The binder covers a largely helical surface on a YlbF family regulator from Eubacteriales, where aromatic and aliphatic side chains lie among charged and polar ones. The binder is a 92-residue minibinder that meets this surface mainly with its third and fourth helices. All structures and effects described here come from a structural model and are plausible predictions, unverified by measurement.

Target sequence: MDIIEKARELGKLIQQEESYIALQKAQADADADMDLQNLIGDFNMKRMSINNEASKKDKDSDKLALLNSQMREDYSKIMSNKNMIAYNEAKDAFDMVANRVLAIVQQSAEGADPETADYSTSSCSGSCSTCGGCG

Starting binder: QDYRREFERILERFARESGLRSFIDELEEAFERLIRAAREGDDDDVEDAIFEIIDIVFDVFADPNGNPYAFFEFLDELWNFLERVARELREQ

In silico complex, binder last:
Amino acid sequence: MDIIEKARELGKLIQQEESYIALQKAQADADADMDLQNLIGDFNMKRMSINNEASKKDKDSDKLALLNSQMREDYSKIMSNKNMIAYNEAKDAFDMVANRVLAIVQQSAEGADPETADYSTSSCSGSCSTCGGCG
Amino acid sequence: QDYRREFERILERFARESGLRSFIDELEEAFERLIRAAREGDDDDVEDAIFEIIDIVFDVFADPNGNPYAFFEFLDELWNFLERVARELREQ
């Protein structure tokens, strides 16, 4: 039986999806964006600084509040970065396809009719992975 | 309560992409600390609890096989939710 061969063909088809290719490009563009990488680094440095200060017996609450505010500013800049936005959009598009395929397979394994198995779209959140997680 | 159930739904929605399920107990404990601090009006403990939740989630997504960009999308929803919960409970 060639069920394993069909699964490999499905894997190849997934990698041929326009949304998969767009996601790979969006990740490469984000990886190459030095402003984005620097912002992520800044966010992580502030997280580490908060951990260090929070572990002190005489922690400075004004310093912690400032670091937290600065970390939130870094976060806002990360989420506004054009390559971060493009990544999120590509991820959402790919997750819709991937989660639909996974749902058909899962429901078939649970006894559903493969000709009609499909996930139902729902308003769980704006994230593609969230929609898949609700299924 | 509704906040706890909403928190669990947010975590469950993203657990598939990460090892977040392994840390559910720690996250729930930190969330209960947030609830208690917000009700008591203890702004420092509220801030500490929110940061602790974010720090646990970051450690999950910082796994070498994790997706660094997916972390920030998830964090936006989570961070906004936690701040809303703290604000609403303080106003009670």

## Step 1: E83T

With E83T, affinity for the target will probably fall sharply. The binder's Glu83, on helix 4, forms a salt bridge with target Arg72. Threonine is short and neutral and keeps no steady contact. The pose shifts and helix 3 loses contacts too, suggesting that this charge pair helps hold the binder in place.

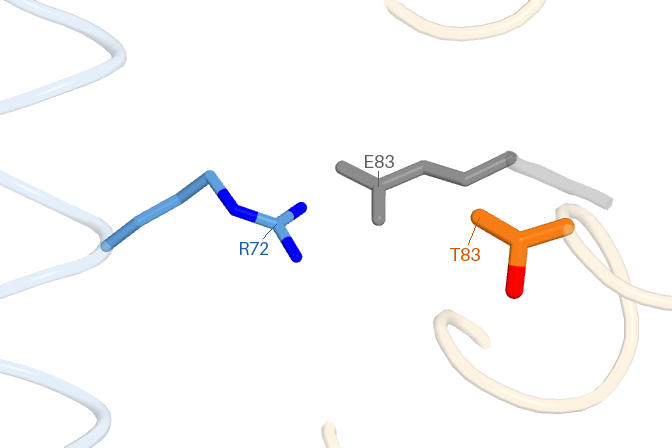
E83T beside target Arg72, with the old side chain in gray, the new one in orange and target residues in blue. These views use one predicted model apiece and draw its polar contacts as dashes; a bond that most other predictions lack is treated as absent in the text.

## Step 2: Y69W

Y69W seems to hurt predicted binding badly. Tyr69, on binder helix 4, nestles among target Gln27, Ala30, Ile40, Met84 and Tyr87 and hydrogen-bonds to Asp31 and Gln37. Tryptophan is bulkier and lacks the hydroxyl, so it may not fit. The model cannot place this variant reliably, which leaves the cause uncertain.

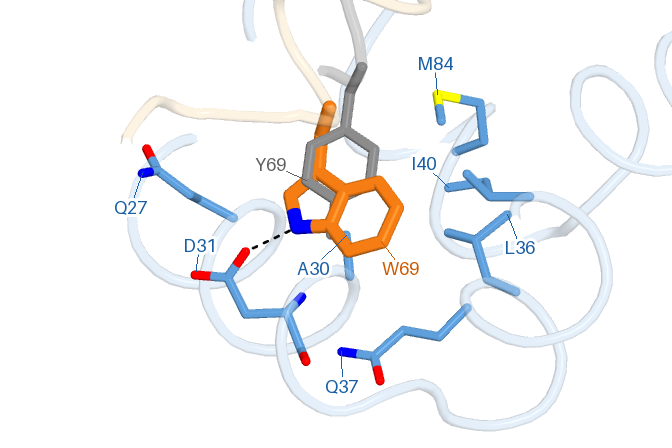
Y69W with target Gln27, Ala30, Asp31, Gln37, Ile40 and Met84.

## Step 3: Y69L

For this binder, Y69L is predicted to hinder binding. Leucine keeps much of the tyrosine's packing, but it misses target Ile40 and cannot hydrogen-bond to Asp31 or Gln37. The pose also moves. Hydrophobic contact alone appears insufficient in this pocket.

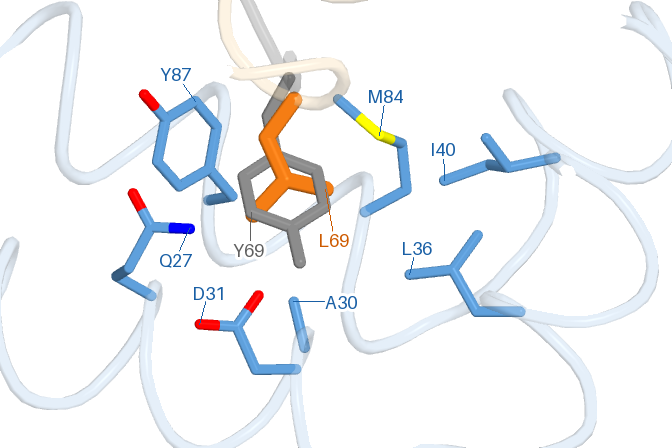
Y69L with target Gln27, Ala30, Asp31, Ile40, Met84 and Tyr87.

## Step 4: E73F

Against the best design so far, still the starting one, E73F likely wins on binding. Glu73, on binder helix 4, touches target Asn88 and hydrogen-bonds to Ser127, but it sits close to the similarly charged Asp92. Phenylalanine gives up the hydrogen bond and lies against Asn88, Lys91 and Asp92. Relief of repulsion and broader packing probably both contribute. The swap is carried forward.

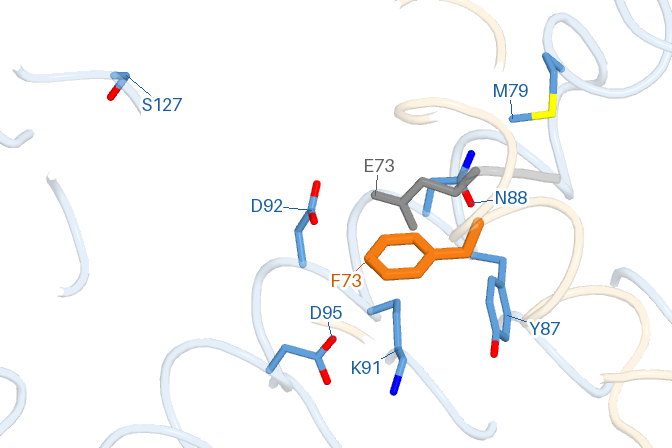
E73F with target Asn88, Lys91, Asp92 and Ser127.

## Step 5: D55M

In mutant D55M, predicted target binding is diminished. Asp55, on binder helix 3, makes a salt bridge with target Arg47 and a hydrogen bond with Asn51. Methionine replaces these with packing against Arg47, Ile50 and Met71, while the binder's Phe51 loses much of its own hold on that patch. The trade of polar bonds for nonpolar contact seems a poor one.

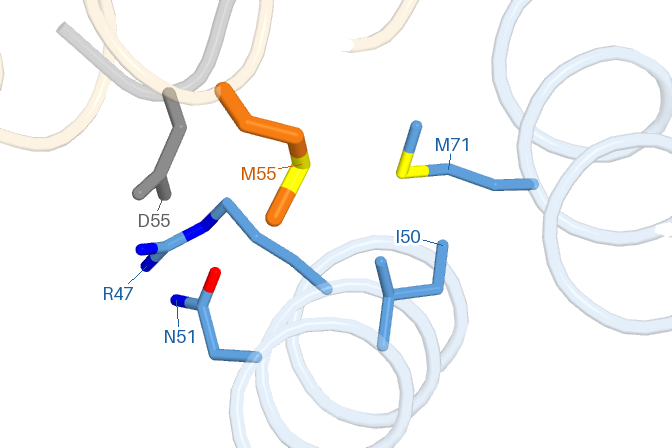
D55M with target Arg47, Ile50, Asn51 and Met71.

## Step 6: D59N

The thing to know about D59N is that it likely weakens the interaction. Asp59, on binder helix 3, now only grazes target Arg47, and asparagine merely brushes that residue and its neighbours. Yet the pose shifts, moving binder Phe51 and Asp55 toward target Arg72. Direct contacts explain little, though the negative charge may help steer the helix toward Arg47.

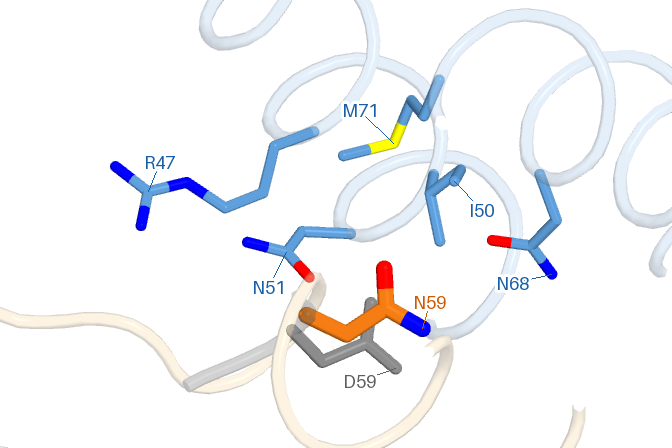
D59N with target Arg47, Ile50, Asn51 and Asn68, the old binder overlaid on the new pose.

## Step 7: F51L

With F51L, affinity will probably decrease. The ring of Phe51, on binder helix 3, rests on target Arg47, Ile50, Asn51 and Met71. Leucine leaves this patch and touches only Asn68. A broad, flat side chain seems better suited to spanning it.

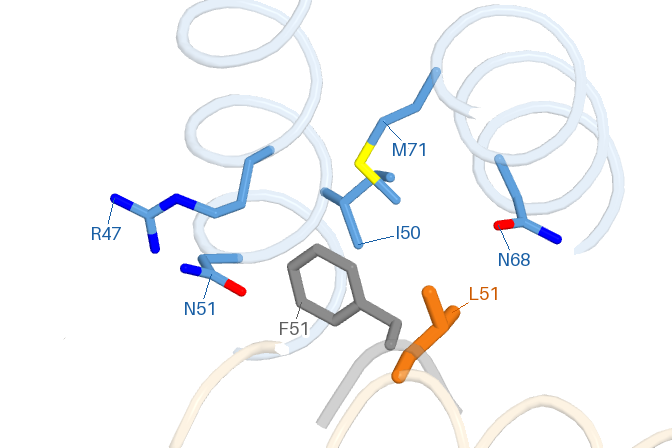
F51L with target Arg47, Ile50, Asn51, Asn68 and Met71.

## Step 8: E83D

E83D seems to help predicted binding. Aspartate keeps the salt bridge to target Arg72 with a side chain one carbon shorter. Elsewhere, binder Tyr69 gains a hydrogen bond to the backbone of target Ala30, and binder Leu75 gains a backbone hydrogen bond with target Tyr75. Unlike threonine, aspartate retains the charge, and its shorter reach may seat helix 4 more snugly. The best design so far now carries E73F and E83D.

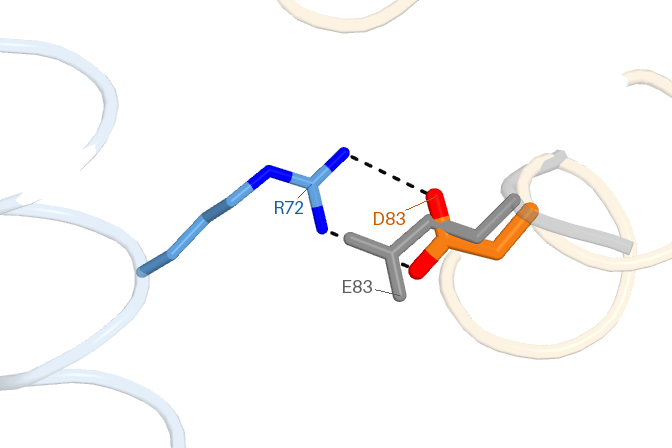
E83D beside target Arg72.

## Step 9: W79Y

For this binder, W79Y is expected to hinder binding severely. Trp79, on binder helix 4, spreads across target Phe43, Met71, Arg72 and Tyr75. Tyrosine makes only glancing contact with Tyr75, and binder Phe51 leaves its usual patch for target Arg72 and Tyr75. The size of the indole appears to matter, beyond its being aromatic.

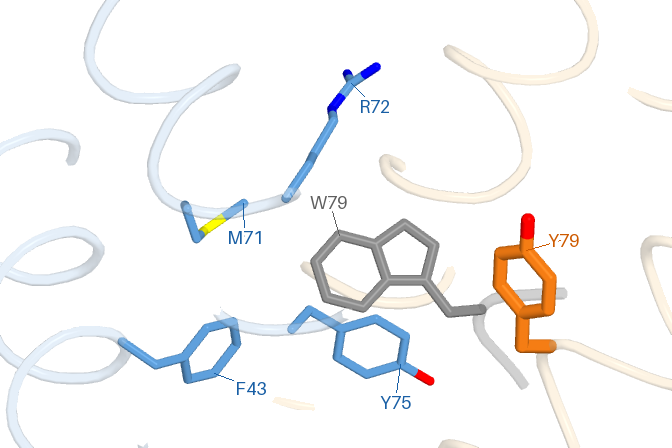
W79Y with target Phe43, Met71, Arg72 and Tyr75.

## Step 10: F73V

Against the best design so far, F73V likely loses on binding by a wide margin. Valine still touches target Asn88 but falls short of Lys91 and Asp92, and the neighbouring binder residues Phe71 and Phe72 lose some packing. Since valine is also uncharged, the benefit of Phe73 probably involves its ring as well as the removal of an acid.

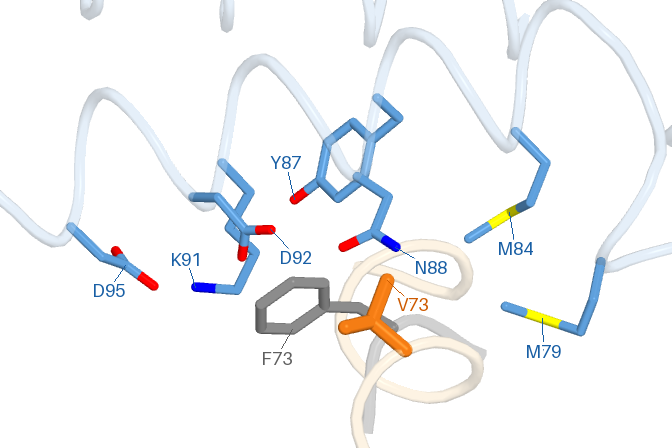
F73V with target Asn88, Lys91 and Asp92.

## Step 11: F58L

In mutant F58L, modelled binding is diminished. Phe58, on binder helix 3, leans on target Asn44 and Arg47. Leucine keeps Arg47 but exchanges Asn44 for Phe43, while binder Phe71 loses its contact with Phe43. The ring may cover this partly polar surface better, though the contacts alone do not settle the reason.

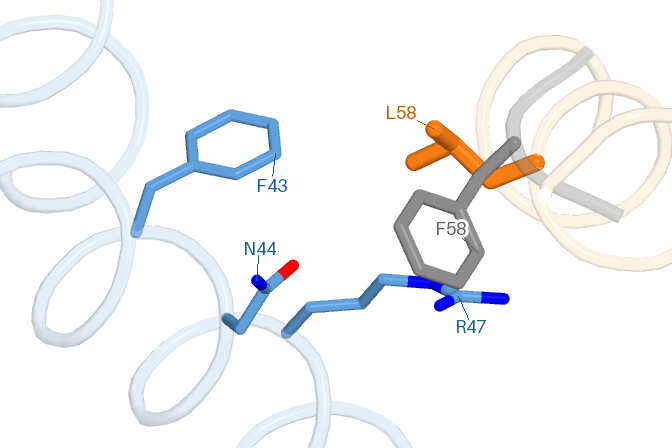
F58L with target Phe43, Asn44 and Arg47.

## Step 12: D59N

The thing to know about D59N, now made alongside E83D, is that it is predicted to weaken the interaction greatly. Asp59 has no steady target contact here, and asparagine just skims target Ile50 and Asn51. As in step 6, binder Phe51 moves off its patch toward target Arg72. The repeated pattern suggests an indirect, perhaps electrostatic, role for the acid.

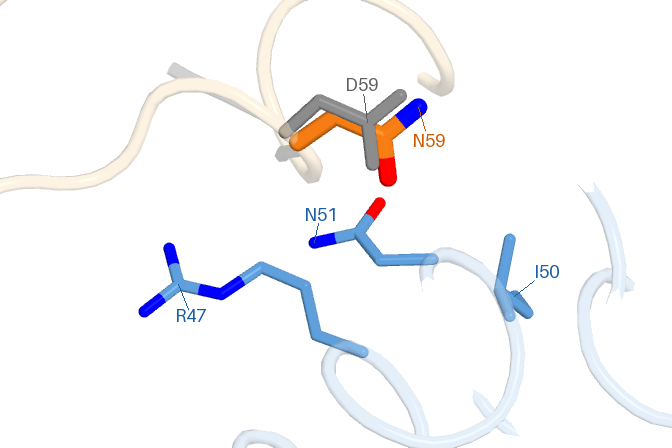
D59N with target Arg47, Ile50 and Asn51, the old binder overlaid on the new pose.

## Step 13: R13K

With R13K, affinity will probably stay about the same. In the best design so far, Arg13 on binder helix 1 has no lasting contact with the target, and lysine makes none either. The charge is conserved too, so little change is to be expected. The swap is not kept.

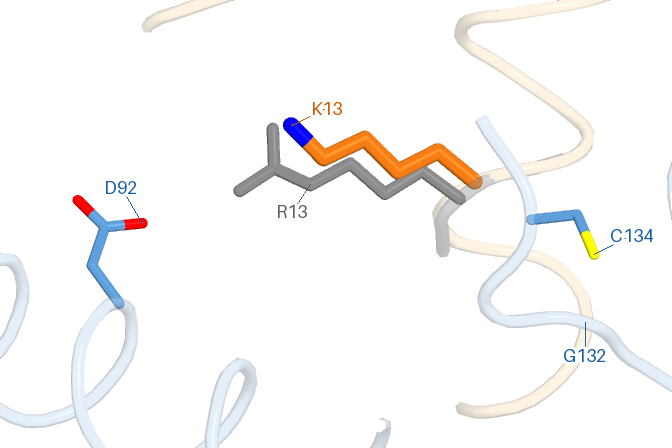
R13K with target Asp92, Gly132 and Cys134.

## Step 14: F73L

F73L seems to hurt predicted binding. Leucine keeps target Asn88 but turns toward Met84 and Tyr87, leaving Lys91 and Asp92 uncovered. Binder Tyr69, Phe71 and Phe72 also lose some packing. The penalty is smaller than with valine, consistent with a larger hydrophobic side chain replacing the ring only in part.

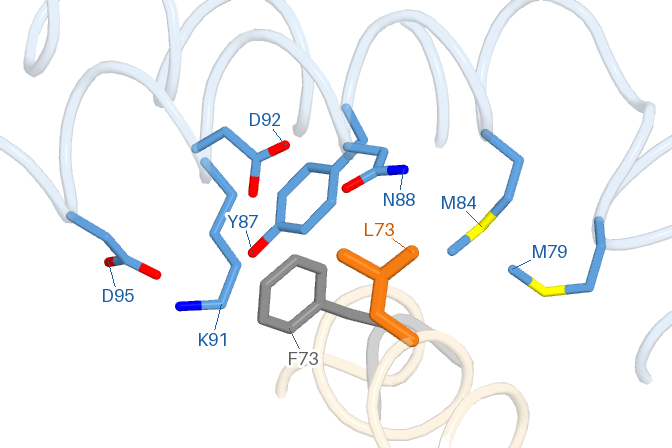
F73L with target Met84, Tyr87, Asn88, Lys91 and Asp92.

## Step 15: Y69T

For this binder, Y69T is predicted to hinder binding strongly. Threonine touches only target Met84 and Tyr87, and the hydrogen bonds to Ala30, Asp31 and Gln37 disappear. It has a hydroxyl, but presumably lacks the length to deliver it. Read with the tryptophan and leucine swaps, this suggests that the pocket suits tyrosine's particular combination of shape, reach and polarity.

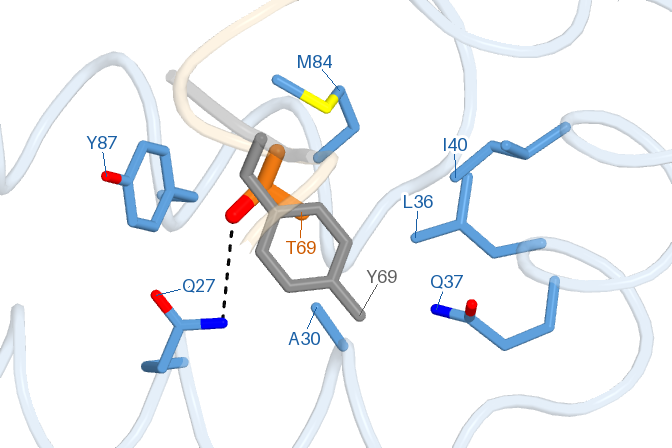
Y69T with target Gln27, Ala30, Gln37, Ile40, Met84 and Tyr87.

## Step 16: L75R

Against the best design so far, L75R likely loses on binding. Leu75, on binder helix 4, lies against target Tyr75. Arginine keeps the backbone hydrogen bond but abandons that packing, reaching instead to target Met79 and Asn88 and forming a salt bridge with Asp92. Meanwhile, binder Glu47 loses its salt bridge with target Arg72, and binder Phe71 leaves target Phe43. The new charge pair apparently fails to repay these losses.

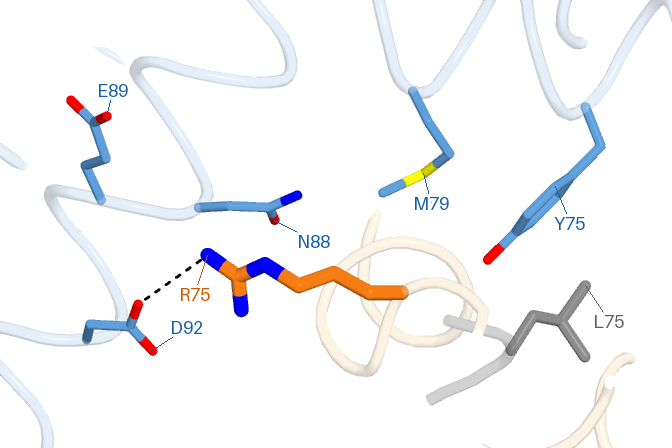
L75R with target Tyr75, Met79, Asn88 and Asp92, the old binder overlaid on the new pose.

## The resulting design

The best design overall carries E73F and E83D. It is predicted to bind far better than the starting design, and its interface is modelled with confidence.

Final binder: QDYRREFERILERFARESGLRSFIDELEEAFERLIRAAREGDDDDVEDAIFEIIDIVFDVFADPNGNPYAFFFFLDELWNFLDRVARELREQ

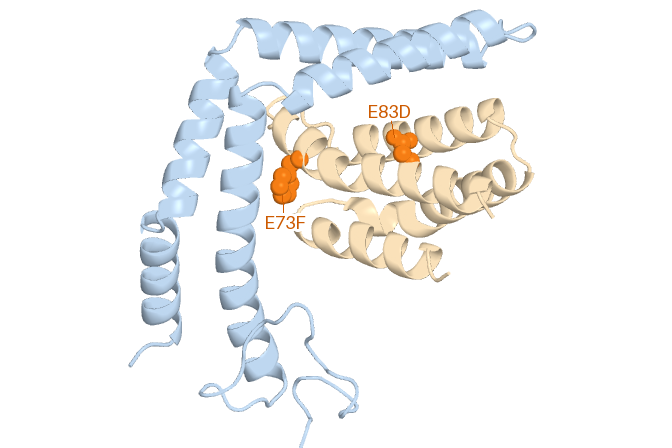
The final complex, with the target in pale blue, the binder in pale orange and the changed side chains as orange spheres.

## What this target wants

The predictions favor an interface carried by large aromatic side chains. On binder helix 4, they favor Tyr69 in the pocket by target Asp31 and Gln37, Phe73 across target Asn88, Lys91 and Asp92, and Trp79 over target Phe43, Met71, Arg72 and Tyr75. Binder Leu75 adds hydrophobic contact with target Tyr75, and binder Phe72 packs extensively, though it is never swapped. On helix 3, the predictions favor Phe51 and Phe58, both touching target Arg47.

They also favor acids near the target's arginines: binder Asp55 and, less directly, Asp59 by Arg47, and binder Asp83 by Arg72, where aspartate is preferred to glutamate. They argue against neutralizing these acids, shrinking the aromatics, enlarging Tyr69, placing an acid at position 73 beside target Asp92, or giving up the packing of Leu75 for a new salt bridge.